# Antibody substitutions against a DUF1488 domain-containing protein

The target, a DUF1488 domain-containing protein from Rhizobiaceae: MPAIGAIWRAEIDAVEFHVDSGYRFVVHRNVFRTLRGSPAAGDICVAFAEAHGEAFLAAAQARIASDGSETTRAFHLNSRQVRRAMTGTSNRTAILREPGPR

The starting Fv, numbered sequentially along its heavy (H:) and light (L:) chains: VH: QVQLVQSGAEVKKPGASVKVSCKASGYTFTSYDLNWMRQAPGQGLEWMGWIVPFLRVTKYADKFQGRVTFTLDTSISTAYMELSRLRSDDTAVYYCARGPGEDLDPRTYWGQGTLVTVSS VL: DVVMTQSPLSLPVTLGQPASISCRSSQSLQDSNGDNDLHWYLQKPGQSPQLLIYKASTRASGVPDRFSGSGSGTDFTLKISRVEAEDVGVYYCMQLLESPYTFGQGTKLEIK

All structures and binding effects here are computational predictions, not experimental measurements.

## Phenylalanine in place of H:Leu55, serine in place of L:Glu98

Predicted affinity declines from the starting design, which is kept. Originally, H:Leu55 rests against target Phe48, while L:Glu98 forms a salt bridge with target Arg29 and a hydrogen bond to the backbone of target Gly42. The mutant cannot be placed reliably on the target, so its contacts cannot explain the decline.

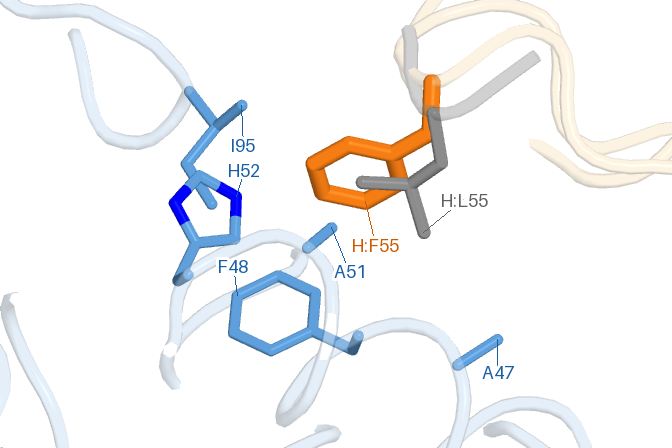
Phenylalanine (orange) in place of H:Leu55 (gray), with target residues including Ala47, Phe48 and His52 in blue. These views use one predicted model apiece and draw its polar contacts as dashes; the text counts only contacts that most of the models share.

## Asparagine in place of H:Phe54

With asparagine here, computed affinity improves, and the substitution is carried forward. The phenylalanine lies against target His52, whereas asparagine makes no lasting contact. A small polar side chain may suit this spot better than a partly exposed ring, although the contacts alone do not explain the gain.

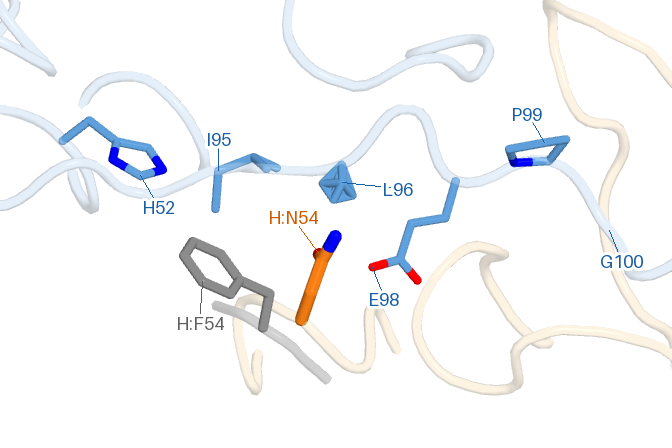
Asparagine in place of H:Phe54, with target His52, Ile95 and Leu96.

## Leucine in place of H:Pro100

Grafting this leucine onto the best design so far greatly loosens its predicted grip. The proline only grazes target Ser38 and Pro39, yet the mutant has no dependable binding geometry. Proline restricts the backbone, so it may shape the third heavy-chain loop; alternatively, leucine may not fit.

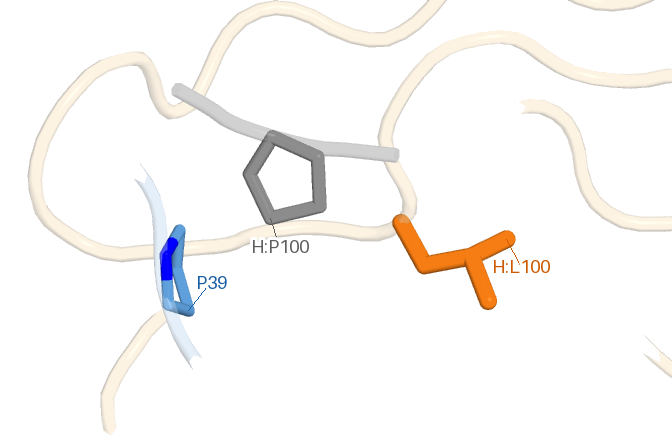
Leucine in place of H:Pro100, overlaid on the earlier design's pose, with target Pro39.

## Valine in place of H:Ser31, tryptophan in place of H:Leu55, tyrosine in place of H:Asp103

For this mutant, predicted affinity falls sharply. Beforehand, H:Ser31 has no steady partner, H:Leu55 sits against target Ala47 and Phe48, and H:Asp103 brushes target Gly37. Tryptophan might crowd the helix that leucine touches, but the new arrangement is uncertain and the substitutions cannot be judged separately.

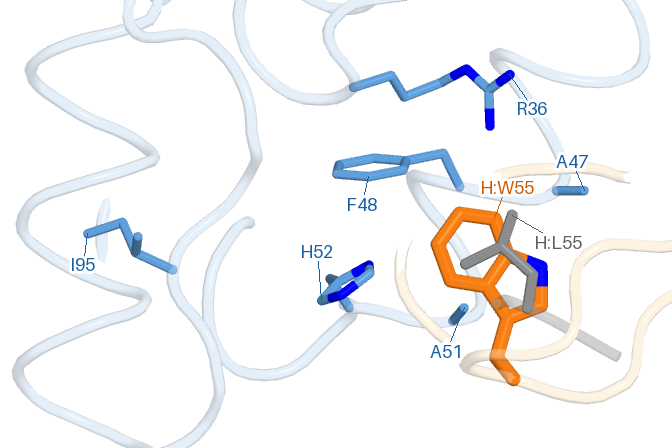
Tryptophan in place of H:Leu55, with target Ala47, Phe48 and Ala51.

## Tyrosine in place of L:Glu98, lysine in place of L:Ser99

The prediction is a steep decline from the best design so far. The substitutions remove the glutamate that pairs with target Arg29 and the serine that hydrogen-bonds to target Asp43, and no reliable complex emerges. Lysine could in principle pair with aspartate, but it may be too long for the space serine occupies.

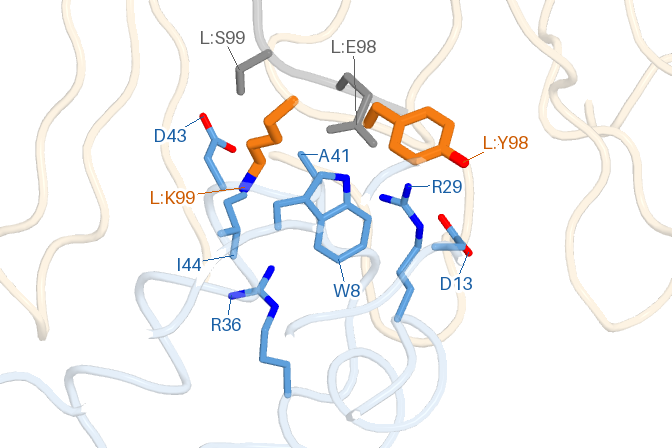
Tyrosine in place of L:Glu98 and lysine in place of L:Ser99, overlaid on the earlier pose, with target Arg29 and Asp43.

## Glutamate in place of H:Asp105, histidine in place of L:Glu98

With this pair, modelled affinity worsens greatly. H:Asp105 has no persistent target contact, and histidine lacks the negative charge that L:Glu98 offers target Arg29. Without a trustworthy structure, an effect at that site cannot be distinguished from a disturbance within the heavy-chain loop.

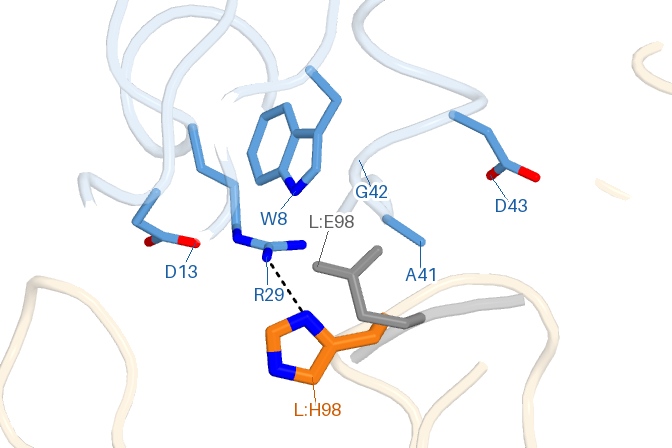
Histidine in place of L:Glu98, with target Asp13, Arg29 and Gly42.

## Tryptophan in place of H:Asp33, glutamine in place of H:Asp105, tryptophan in place of L:Glu98

Adding these substitutions to the best design so far severely weakens its expected hold. All remove negative charges, including those paired with target Arg36 (H:Asp33) and target Arg29 (L:Glu98). Lost attraction and added bulk are both plausible causes, but the mutant's placement is unresolved.

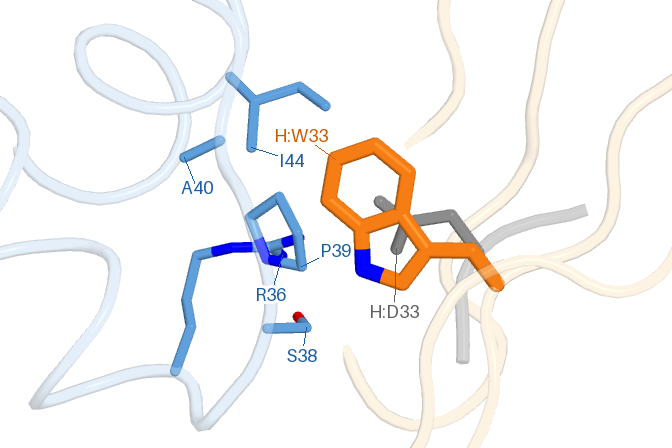
Tryptophan in place of H:Asp33, overlaid on the earlier pose, with target Arg36, Pro39 and Ile44.

## Glycine in place of L:Ser99

For the glycine mutant, predicted affinity falls. Serine's hydrogen bond to target Asp43 gives way to faint contact with target Ala41 and Asp43. The salt bridges from L:Asp37 to target Arg33 and from L:Glu98 to target Arg29 also disappear, and a new hydrogen bond from H:Trp50 to target Asp43 does not compensate. The serine therefore appears to help seat the light chain.

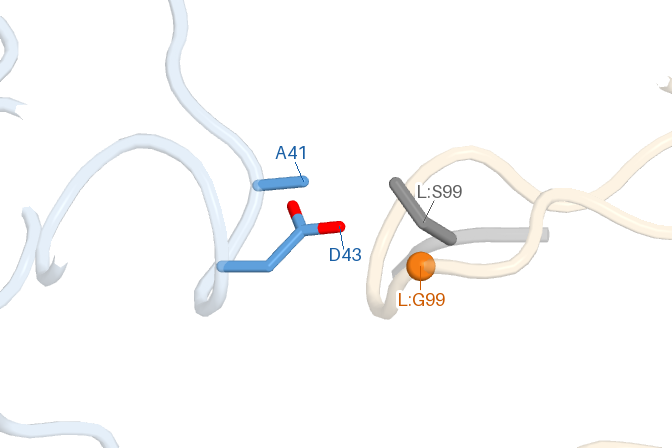
Glycine in place of L:Ser99, with target Ala41 and Asp43.

## Lysine in place of H:Trp50, tyrosine in place of L:Glu98

Computed affinity shows a large decline from the best design so far. H:Trp50 normally covers target Ile44, and L:Glu98 pairs with target Arg29; the mutant finds no convincing orientation. Exchanging a broad ring for a charge beside nonpolar isoleucine is probably costly, though this pair does not isolate that effect.

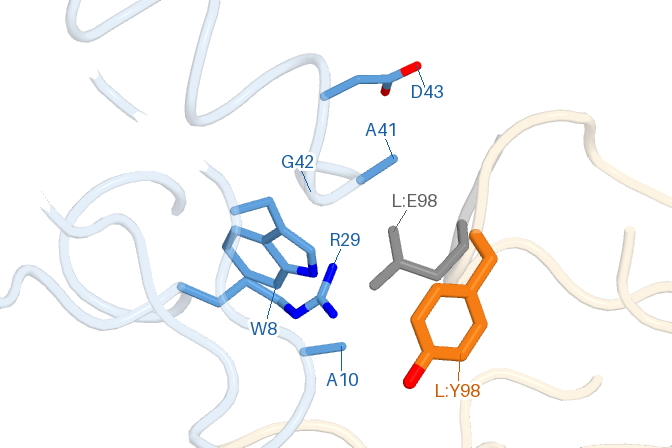
Tyrosine in place of L:Glu98, overlaid on the earlier pose, with target Trp8, Arg29 and Gly42.

## Phenylalanine in place of H:Asn54, arginine in place of L:Ser32

With both substitutions, predicted affinity worsens sharply, and the bound arrangement is unclear. Phenylalanine reverses the earlier favorable substitution, while arginine replaces a serine hydrogen-bonded to target Asp13. Arginine's charge complements aspartate, but its length may be awkward at such close range.

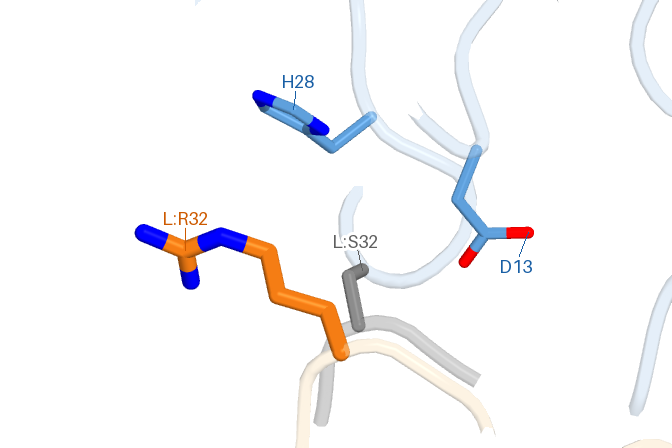
Arginine in place of L:Ser32, overlaid on the earlier pose, with target Asp13 and His28.

## Lysine in place of H:Ser31, methionine in place of L:Tyr101

Grafting this pair onto the best design so far loosens its modelled grip. Lysine reaches target Gly37, which serine does not, but methionine loses tyrosine's contact with target Ala41. The antibody shifts, bringing H:Tyr32 against target Ser38 and breaking the salt bridge between L:Asp37 and target Arg33. The new heavy-chain contacts seem not to repay the light chain's losses.

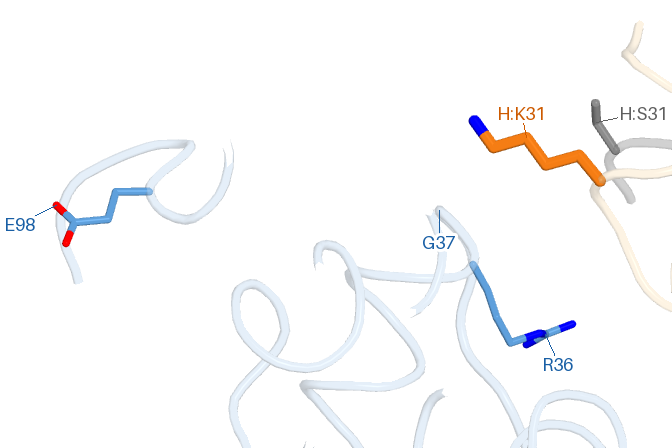
Lysine in place of H:Ser31, with target Arg36 and Gly37.

## Phenylalanine in place of H:Glu102

For this mutant, expected affinity stays about level, and glutamate is retained. Glutamate lies against target Arg33, Ser38 and Pro39, and its backbone hydrogen-bonds to that of target Gly37. Phenylalanine keeps only the contact with target Arg33, suggesting that negative charge is dispensable here.

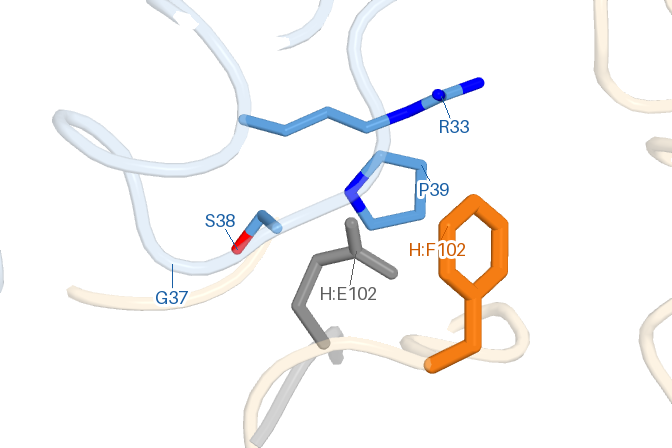
Phenylalanine in place of H:Glu102, with target Arg33, Gly37, Ser38 and Pro39.

## Valine in place of H:Thr28, threonine in place of H:Ser31, aspartate in place of L:Leu97

The predicted result is a major decline in affinity. Neither original heavy-chain residue steadily touches the target, whereas L:Leu97 leans on target Arg29 and hydrogen-bonds to it through the backbone. This site may prefer nonpolar surface to an opposite charge, a tentative reading because the substitutions come together and yield no reliable complex.

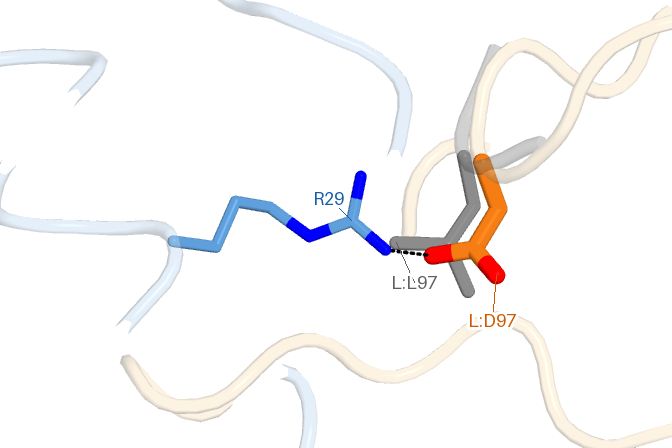
Aspartate in place of L:Leu97, with target Arg29.

## Asparagine in place of H:Gly101, phenylalanine in place of L:Leu97

With this pair, computed affinity improves greatly, and both substitutions are carried forward. Asparagine settles against target Gly37, in a loop that glycine only skims. Phenylalanine preserves leucine's packing and backbone hydrogen bond with target Arg29.

Elsewhere, the backbone of H:Pro100 gains a hydrogen bond to target Ser38, while L:Ser32 lets go of target Asp13. An aromatic face suits arginine's flat, charged group, and the heavy-chain loop may fit more closely, so either substitution could contribute.

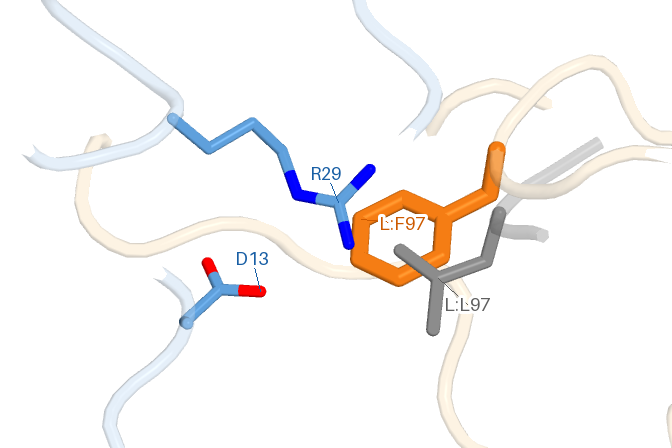
Phenylalanine in place of L:Leu97, with target Asp13 and Arg29.

## Proline in place of H:Asn101, aspartate in place of H:Glu102

Introducing these into the best design so far greatly weakens its predicted hold. Asparagine's packing and glutamate's backbone hydrogen bond, both at target Gly37, are lost. Proline instead grazes target Pro39, and aspartate meets target Ser38 and Pro39. The antibody moves, and H:Pro100 loses its hydrogen bond to target Ser38. Consecutive prolines may force an unsuitable loop shape, although the shorter acid could also matter.

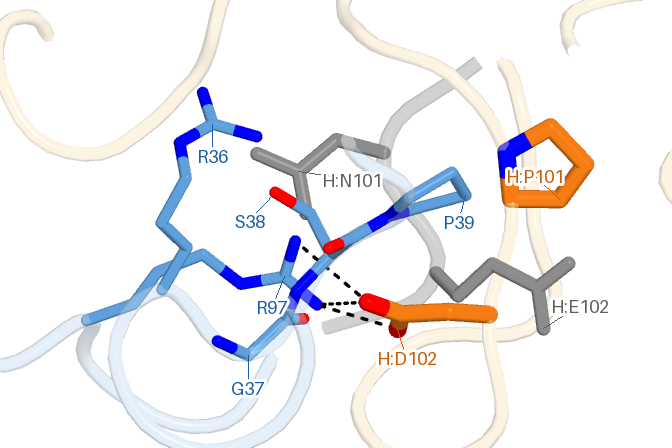
Proline in place of H:Asn101 and aspartate in place of H:Glu102, with target Gly37, Ser38 and Pro39.

## Tyrosine in place of H:Asp103, threonine in place of L:Asn33, aspartate in place of L:Leu96

For this mutant, predicted affinity rises, and all three substitutions are kept. Where H:Asp103 makes only glancing contact, tyrosine hydrogen-bonds to the backbone of target Thr34 and spreads across target Thr34, Arg36, Gly37 and Gly100. L:Thr33 still touches target Asn30 without asparagine's hydrogen bond, L:Asp96 retains contact with target Pro39, and H:Asn101 loses its packing on target Gly37.

Tyrosine's reach is a plausible explanation, but it is not tested alone, and it also appears in the much poorer mutant containing H:Trp55.

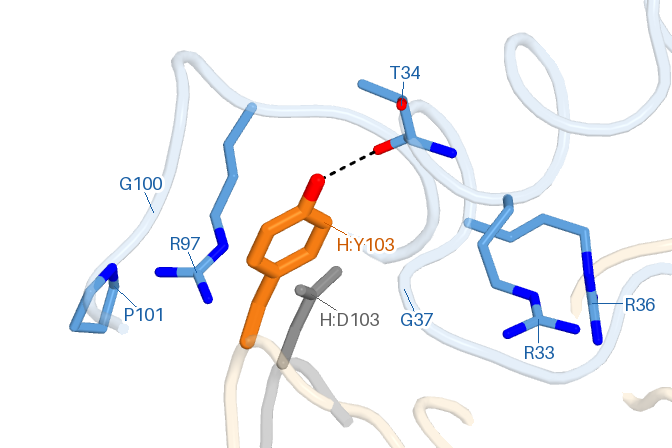
Tyrosine in place of H:Asp103, with target Thr34, Arg36, Gly37 and Gly100.

## Tyrosine in place of L:Glu98

Modelled affinity shows no real departure from the best design so far, so glutamate stays. Tyrosine gives up the salt bridge to target Arg29 and the hydrogen bond to target Gly42, merely brushing target Arg29 and Ala41. It also removes a negative charge near target Asp13, which may offset those losses. This suggests that the accompanying substitutions drive the earlier declines involving L:Tyr98, although the surrounding design has since changed.

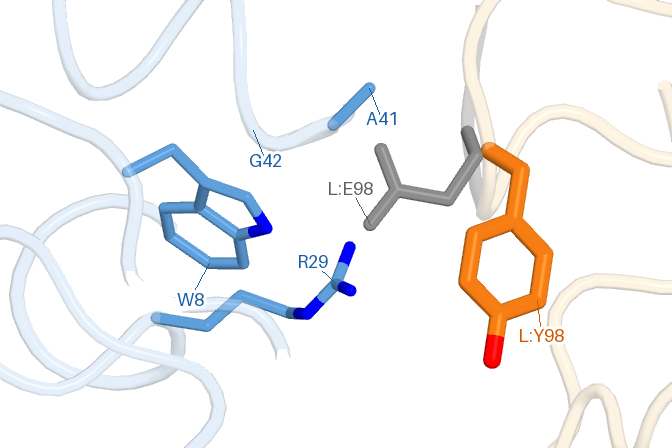
Tyrosine in place of L:Glu98, with target Trp8, Arg29, Ala41 and Gly42.

## Isoleucine in place of H:Tyr103, proline in place of L:Ser99, valine in place of L:Tyr101

With these substitutions, predicted affinity worsens greatly. Isoleucine still meets target Arg36 and Gly37 but loses the hydrogen bond to target Thr34. Proline trades serine's bond to target Asp43 for contact with target Ala41, and valine loses the light contacts of L:Tyr101. The antibody repositions, separating H:Lys59 from target Asp43. Each substitution removes a hydroxyl, and nonpolar contact seems a poor replacement for directional bonds.

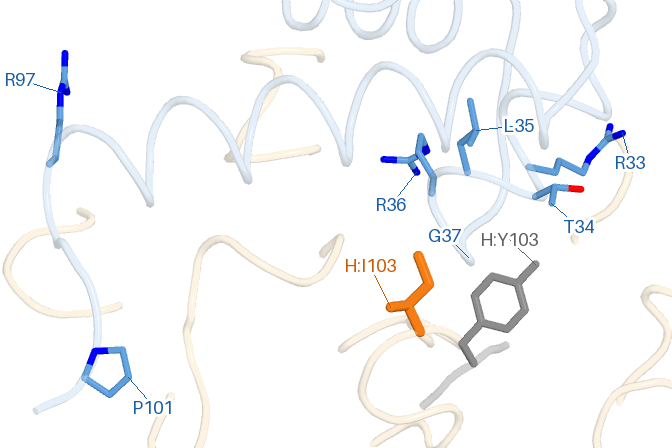
Isoleucine in place of H:Tyr103, with target Thr34, Arg36 and Gly37.

## The resulting design

The best design overall: VH: QVQLVQSGAEVKKPGASVKVSCKASGYTFTSYDLNWMRQAPGQGLEWMGWIVPNLRVTKYADKFQGRVTFTLDTSISTAYMELSRLRSDDTAVYYCARGPNEYLDPRTYWGQGTLVTVSS VL: DVVMTQSPLSLPVTLGQPASISCRSSQSLQDSTGDNDLHWYLQKPGQSPQLLIYKASTRASGVPDRFSGSGSGTDFTLKISRVEAEDVGVYYCMQDFESPYTFGQGTKLEIK

It carries H:Asn54, H:Asn101, H:Tyr103, L:Thr33, L:Asp96 and L:Phe97. Its predicted binding is far better than that of the starting design, and its interface is modelled with confidence.

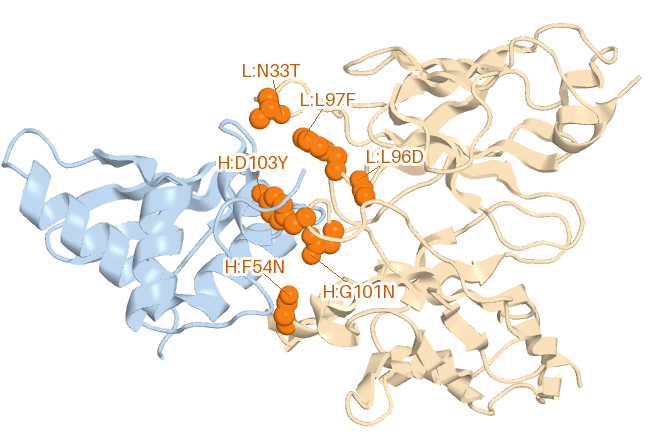
The whole final complex, with the target pale blue, the antibody pale orange and side chains that differ from the start as orange spheres.

## What this target wants from a binder

The predictions favor a third heavy-chain loop that follows the target loop from Gly37 to Pro39, with backbone hydrogen bonds from H:Pro100 and H:Glu102. They also favor designs with aromatic side chains at H:Tyr103, beside target Thr34, and L:Phe97, against target Arg29, although both enter alongside other substitutions.

Along the target helix from Asp43 to Phe48, the favored design offers nonpolar surface through H:Trp50, H:Leu55 and H:Val57, and meets target Asp43 with positive H:Lys59 and small, polar L:Ser99. Acidic H:Asp33 and L:Asp37 pair with target Arg36 and Arg33, respectively, while short polar residues from L:Asp31 to L:Thr33 meet target Asn30. H:Asn54 is preferred to phenylalanine, whereas H:Glu102 and L:Glu98 each tolerate an aromatic replacement.

The predictions argue most directly against leucine in place of H:Pro100 and glycine in place of L:Ser99. Less certainly, the combined mutants discourage larger rings at H:Leu55 or H:Asp33, charges at H:Trp50 or L:Leu97, long basic side chains at L:Ser32 or L:Ser99, and proline in place of H:Asn101.